# Side-chain swaps in a minibinder for 2-aminomuconate deaminase

The target is bacterial 2-aminomuconate deaminase.

Target sequence: MTKTANKNQRLNVSSGGAYESVFGYSRAVRVGDDVHVSGTCAPAGNEKSDVYTQTRAALAIIEKALADAGATTSQVVRTVVYLRDINDAEDVARAHLETFDAIRPASTLVQVTSMMRPWQKVEIEAYAKIV

Starting minibinder sequence: NHTPAEIQNFLALSSLFLFMIERAKQLIKQAEDAGTKAGQKNAKKLKGNLKEAQDDFQDFIKQFA

Backbone model:
């Protein structure tokens, strides 16, 4: 896995996603010790999954992206959680707590009108600092 | 029935899907035009990505109807 070769060296992490080249984004970007994980939804196959399951699936992708950038979940300093339906907040919060209770990142949880796919109920972005 | 806001959201996201699908087609052509083994492998991967984006757009349209 990649390590910082020189201070402030940039690494773009790809997961091979269908939209990376067409929208111009990376799964994550590492600059020095700072890792920025793109907004992440549950993958295909979750079209009928409840929001808790979609949150767990999105977090699993985020954890892999962090590892590919040379970070760990324990190094997450901020999450931003976007919901389509604020009535799902408790179920999302339960999934978030299971992952982050020992880590306690800064966090935002807000409702949004749309994500790109109509079945997507939650999207999460994450930021880590490798220490 | 759809509100004006719902129609505008649908039109905006439809335009985004169409932009991304056209971009994927352009990337495939560029990869094939390179005339290399690496370009052909990249084009094959990009064709899979294009299919996924087209399926997503069809599902998006179906749900709006």
């Amino acid at each position: 896995m990649t390590k910082t070769a020189n201070k402030n060296q940039r690494l773009n992490v790809s997961s091979g996603g269908a939209y990376e080249s067409v929208f111009g984004y990376s799964r994550a970007v590492r600059v020095g010790d700072d890792v920025h994980v793109s907004g992440t939804c549950a993958p295909a196959g979750n079209e009928k999954s409840d929001v808790y399951t979609q949150t767990r699936a999105a977090l699993a992708i985020i954890e892999k992206a962090l590892a590919d950038a040379g970070a760990t979940t324990s190094q997450v300093v901020r999450t931003v959680v976007y919901l389509r339906d604020i009535n799902d907040a408790e179920d999302v919060a339960r999934a978030h707590l299971e992952t982050f209770d020992a880590i306690r990142p800064a966090s935002t949880l807000v409702q949004v009108t749309s994500m790109m796919r109509p079945w997507q109920k939650v999207e999460i972005e994450a930021y880590a600092k490798i220490v | 029935n759809h509100t004006p806001a719902e129609i505008q959201n649908f039109l905006a996201l439809s335009s985004l899907f169409l932009f991304m699908i056209e971009r994927a087609k352009q990337l495939i052509k560029q990869a094939e035009d390179a005339g290399t083994k690496a370009g052909q492998k990249n084009a094959k991967k990009l064709k899979g990505n294009l299919k996924e984006a087209q399926d997503d757009f069809q599902d998006f349209i179906k749900q709006f109807a």

All structures and binding effects described here are computed predictions, not measurements.

## A24S/L27A

In the starting design, the first template, Ala24 on helix 1 grazes target Val22, and Leu27 rests against target Ser21. What does A24S/L27A do?

Prediction: The candidate is far less likely to bind, by the model, and the template stays. No reliable bound arrangement emerges. Shortening Leu27 may remove useful packing, and serine may destabilize the helix, but the effects cannot be separated.

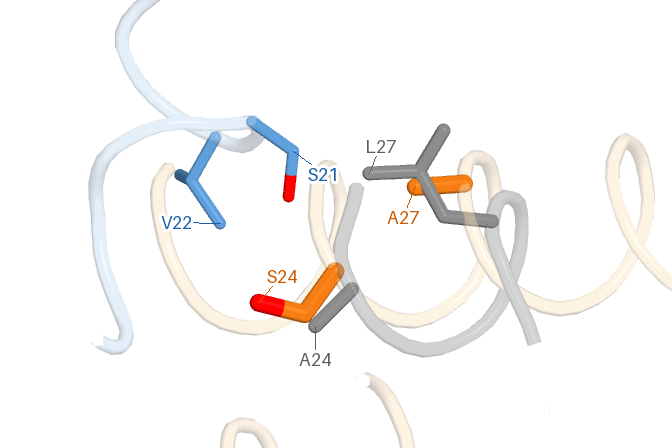
A24S/L27A near target Ser21 and Val22, with old side chains gray, new ones orange and target residues blue. Each close-up shows one of several predicted models, with close polar atoms joined by dashes; only those that persist from model to model count as bonds in the text.

## F60L/Q63A

Binder Phe60 and Gln63, on helix 2, both lie against Pro118 in a target loop. How does F60L/Q63A fare?

Prediction: The calculation favors the pair, which becomes the template. Ala63 keeps the proline contact, Leu60 only brushes it, and binder Phe17 now reaches target Tyr19. Smaller side chains may let the binder settle differently, though neither swap can be credited alone.

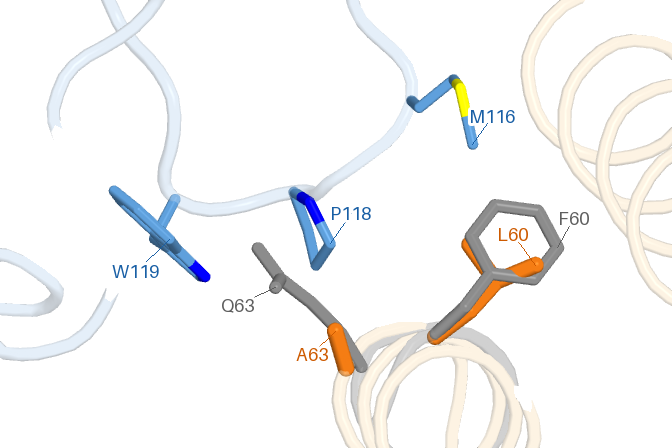
F60L/Q63A beside target Met116, Pro118 and Trp119.

## F19I

Phe19, on the binder's first helix, makes only glancing contact with target Val22. Does F19I matter?

Prediction: The modelled interaction gets weaker, so Phe19 is kept. Ile19 has no lasting contact with the target. So small a lost contact explains little; isoleucine, which branches close to the backbone, may suit the helix less well.

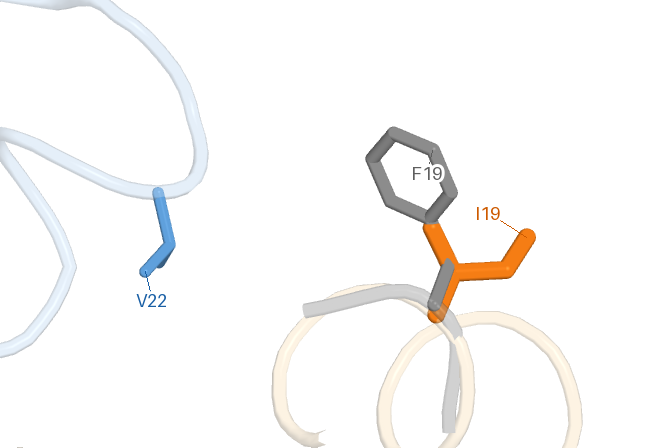
F19I next to target Val22.

## L27P/L46H

Target Ser21 sits against Leu27 of binder helix 1 and just within reach of Leu46 of helix 2. What follows from L27P/L46H?

Prediction: This candidate is disfavored by the calculation and set aside. The model cannot place it with confidence. Proline is the likelier cause, since it lacks the backbone hydrogen-bond donor that a helix uses, but this pair alone cannot show that.

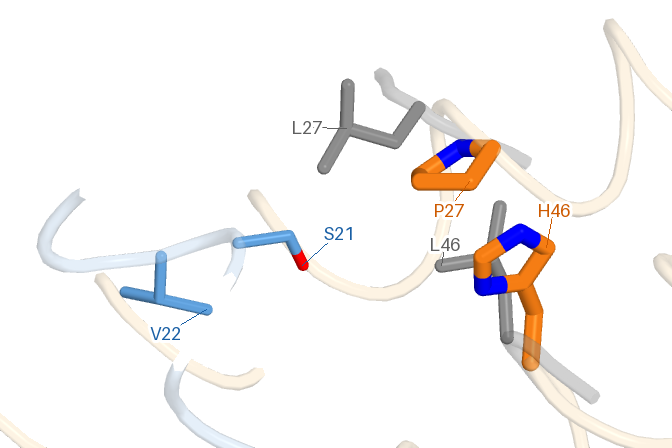
L27P/L46H with target Ser21 and Val22.

## M20F/E52T

On binder helix 1, Met20 nestles among target Tyr19, Val22 and Met116. On helix 2, Glu52 touches target Ala18 and forms a salt bridge with target Arg117. What happens with M20F/E52T?

Prediction: The modelled interaction gets much stronger, and both swaps enter the template. Phe20 keeps methionine's partners and adds target Phe23, while Thr52 stays against Ala18 without the salt bridge. An aromatic ring plausibly fills this hydrophobic patch more completely, although threonine may also contribute.

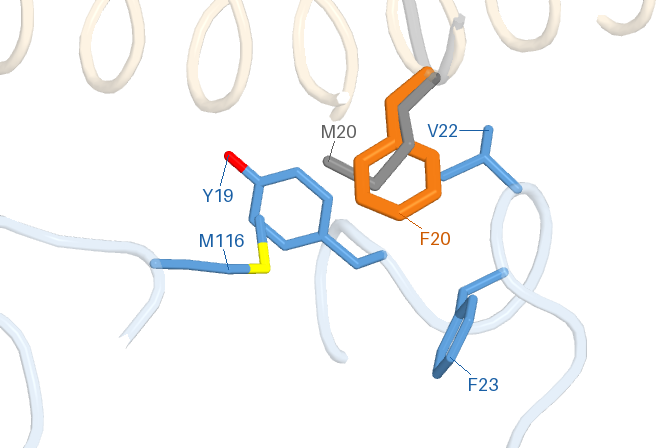
M20F among target Tyr19, Val22, Phe23 and Met116.

## N9Q/F17R

Binder Asn9 hydrogen-bonds to target Ser114, and Phe17, further along helix 1, leans on target Tyr19 and Met116. How does N9Q/F17R compare with the template?

Prediction: It is strongly disfavored by the calculation, and neither swap is kept. Gln9 retains the bond to Ser114. Arg17 hydrogen-bonds to Tyr19 and the Met116 backbone and still packs against Met116, but it brings a positive charge near target Arg117. Repulsion and the loss of the ring may outweigh the new bonds.

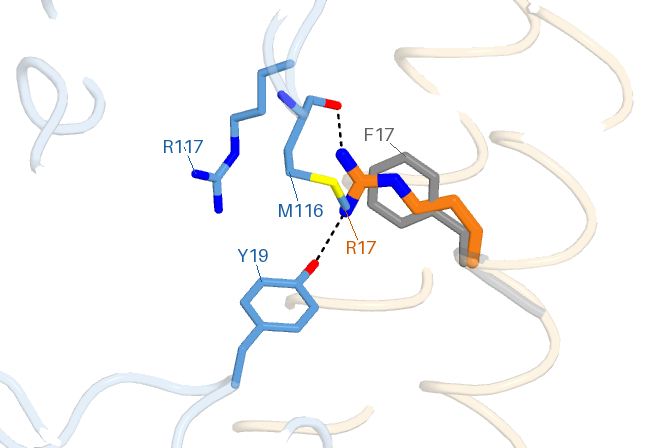
F17R near target Tyr19, Met116 and Arg117.

## D56Y/D59F

Asp56, on binder helix 2, hydrogen-bonds to target Tyr19 and lies against target Arg117 in a salt bridge. Nearby, binder Asp59 skims target Pro118. What is the effect of D56Y/D59F?

Prediction: By the model, binding becomes far less likely, so both aspartates stay. No dependable complex is predicted. Tyrosine cannot replace a negative charge beside arginine, a likely cost, and the added rings may also crowd the loop.

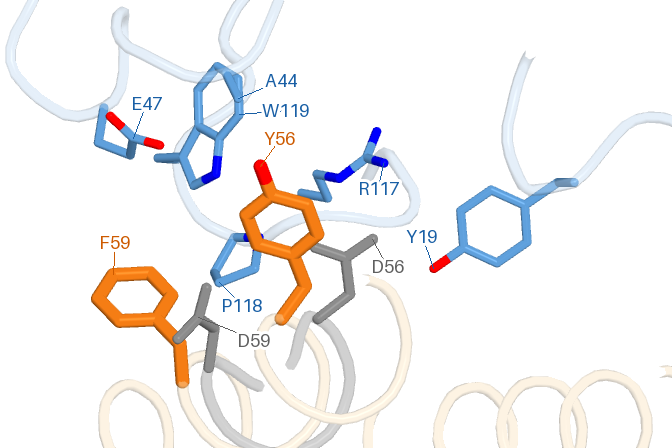
D56Y/D59F laid onto the template's pose, with target Tyr19, Ala44, Glu47, Arg117, Pro118 and Trp119.

## L27V

Leu27 of binder helix 1 meets Ser21 in a target helix. What does the swap L27V bring?

Prediction: The modelled interaction weakens, and leucine remains. Val27 scarcely reaches Ser21, suggesting that this position needs a side chain long enough to span the gap.

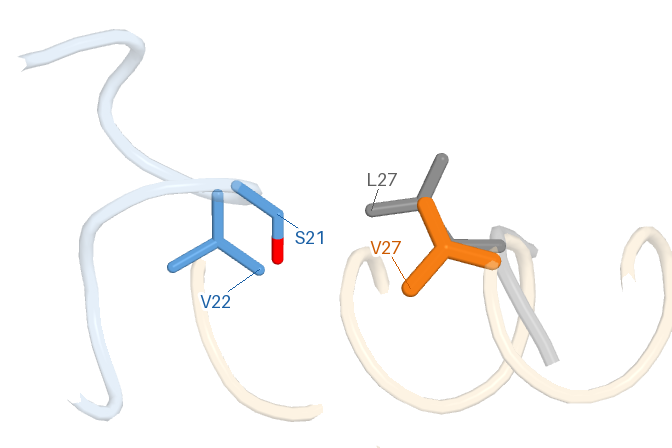
L27V beside target Ser21 and Val22.

## F20V

The ring of binder Phe20 contacts target Tyr19, Val22, Phe23 and Met116. How does the model respond to F20V?

Prediction: It finds the candidate much less likely to bind, leaving the template unchanged. Val20 loses Met116 but keeps the other partners, and binder Leu16 gains contact with target Phe23. Valine probably has too little volume to fill the patch, even where it still touches.

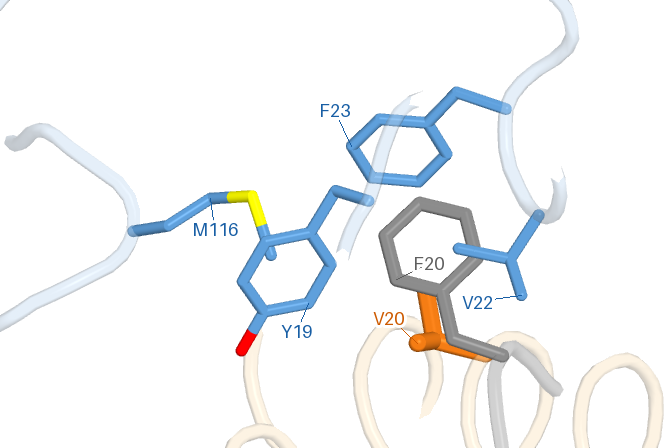
F20V facing target Tyr19, Val22, Phe23 and Met116.

## L46H

Binder Leu46, on helix 2, has only marginal contact with target Ser21. What does L46H do by itself?

Prediction: The modelled interaction is about the same, and the template keeps leucine. His46 touches Ser21 just as lightly, so the position seems peripheral. Although the template has since changed, this points to proline as the trouble in L27P/L46H.

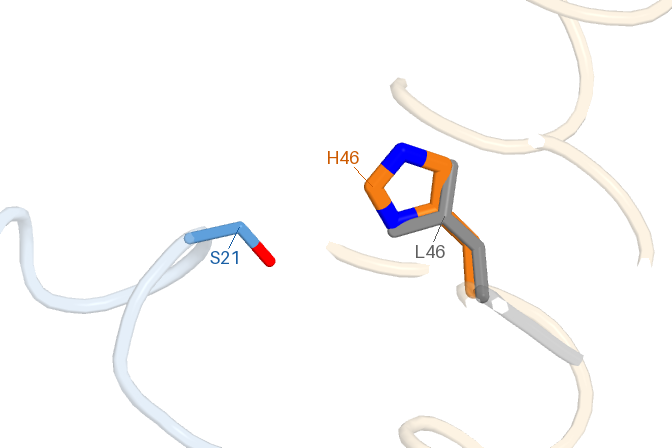
L46H near target Ser21.

## A53I

The methyl group of Ala53, on binder helix 2, rests on target Tyr19. Where does A53I lead?

Prediction: The candidate is more likely to bind, by the model, and becomes the template. Ile53 holds on to Tyr19 and also reaches target Ala18 and Val22. The larger hydrophobic side chain appears to fill space that alanine leaves open.

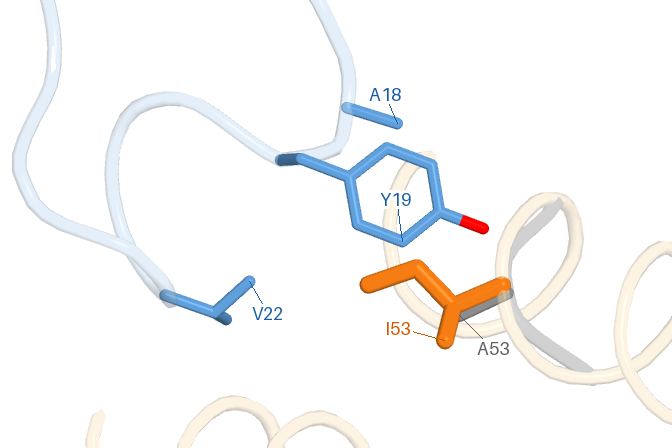
A53I with target Ala18, Tyr19 and Val22.

## F20I/D59I

Binder Phe20 spans target Tyr19, Val22, Phe23 and Met116, while binder Asp59 hardly meets target Pro118. What comes of F20I/D59I?

Prediction: The calculation disfavors the pair, which is not carried forward. Ile20 retains only Tyr19 and Val22, while binder Ile59 and Leu60 settle against Pro118. That added packing may partly offset the missing ring, but neither swap is tested alone.

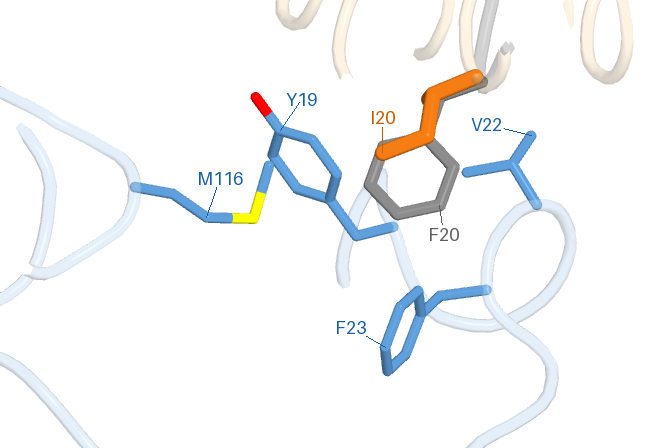
F20I amid target Tyr19, Val22, Phe23 and Met116.

## R23E/D56S

Arg23 of binder helix 1 lies along target Val22, and Asp56 of helix 2 bonds with target Tyr19 and Arg117. How does R23E/D56S turn out?

Prediction: The modelled interaction gets far weaker, and the template stands. The binder's placement becomes uncertain. Serine, like tyrosine before it, cannot form the salt bridge to Arg117, though the charge reversal at binder position 23 could also be responsible.

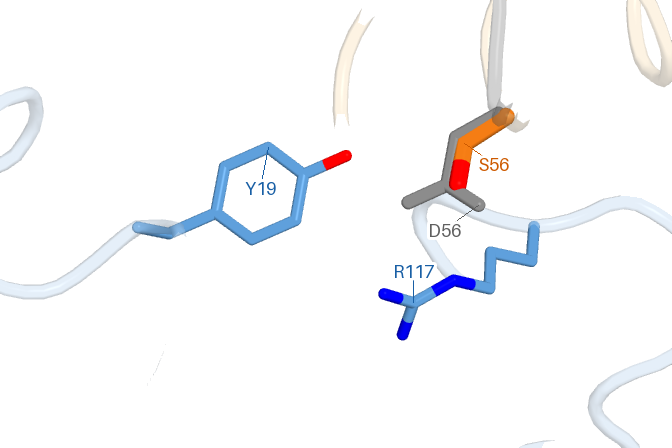
D56S overlaid on the template's pose, beside target Tyr19 and Arg117.

## F20N

Target Tyr19, Val22, Phe23 and Met116 surround binder Phe20. What if F20N puts a small amide there?

Prediction: The swap is heavily disfavored by the calculation and is dropped. No trustworthy binding position is found. Asparagine is probably both too short and too polar for these neighbors.

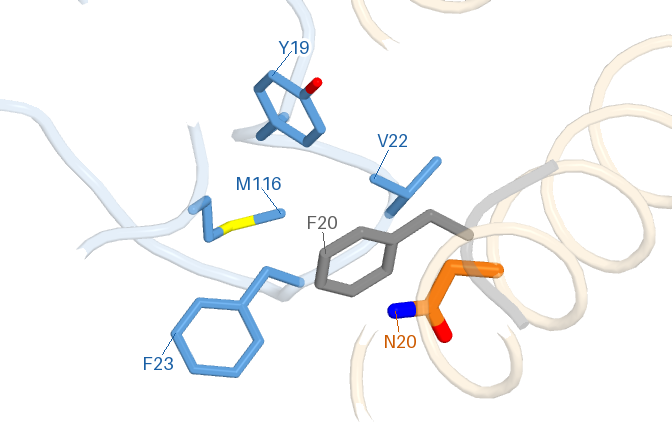
F20N placed on the template's pose, with target Tyr19, Val22, Phe23 and Met116.

## F20Q

Glutamine is one carbon longer than asparagine. How does F20Q fare where binder Phe20 meets that same hydrophobic patch?

Prediction: This candidate is also far less likely to bind, by the model, so Phe20 stays. Again the complex is poorly defined. Methionine, of similar length, does pack here, which suggests that the cost lies in burying a polar amide.

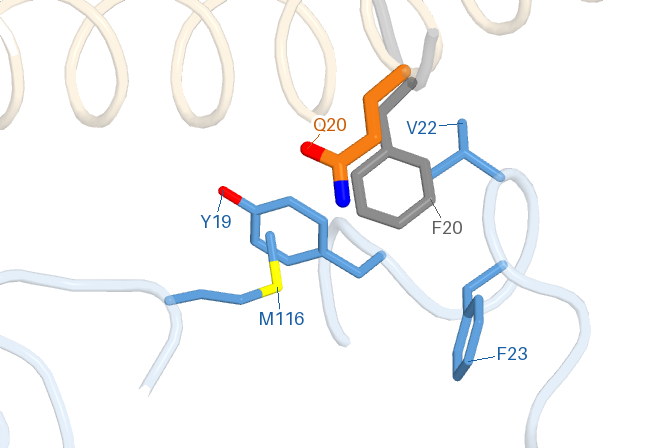
F20Q superimposed on the template's pose, with target Tyr19, Val22, Phe23 and Met116.

## A63G

Near the end of binder helix 2, Ala63 sits against target Pro118. What does A63G change?

Prediction: The modelled interaction becomes much weaker, and alanine is retained. The model settles on no convincing arrangement. Glycine removes the methyl group available to the proline and may also let the helix end fray.

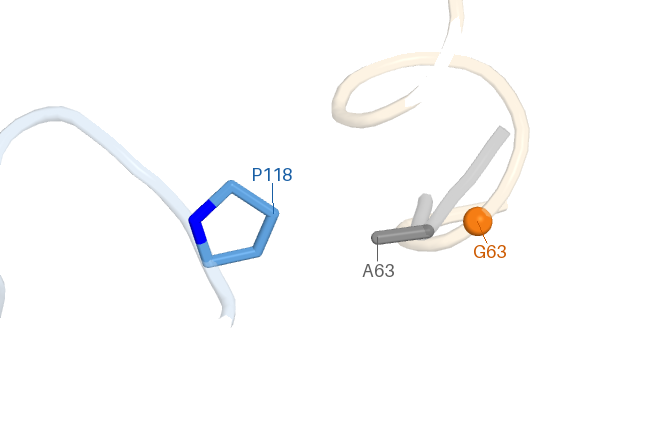
A63G laid over the template's pose, next to target Pro118.

## The final template and what the target wants

The best design overall carries M20F/E52T/A53I/F60L/Q63A. By the model, it is far more likely to bind than the starting design, and its interface is predicted with confidence.

Final sequence: NHTPAEIQNFLALSSLFLFFIERAKQLIKQAEDAGTKAGQKNAKKLKGNLKTIQDDFQDLIKAFA

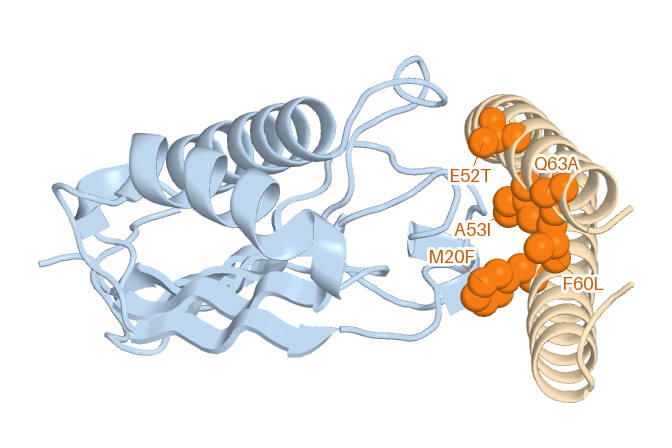
The whole final complex, with the target pale blue, the binder pale orange and side chains that differ from the start as orange spheres.

The predictions favor a binder that covers the hydrophobic patch of target Tyr19, Val22, Phe23 and Met116. Phenylalanine is the preferred residue among those tried at binder position 20, with Ile53 filling the space toward target Ala18, and binder Leu16 and Phe17 lying against target Met116. Around this center, the calculation prefers leucine's reach at binder position 27, phenylalanine over isoleucine at 19, and alanine over glycine at 63, opposite target Pro118. Binder position 46 tolerates histidine.

The favored designs also keep their polar links: binder Asp56 to target Tyr19 and Arg117, and binder Asn9 to target Ser114. The predictions argue against smaller or polar side chains at binder position 20. On the less direct evidence of paired swaps, they also argue against removing the acid at 56, putting proline at 27, or placing a positive charge at 17, close to target Arg117.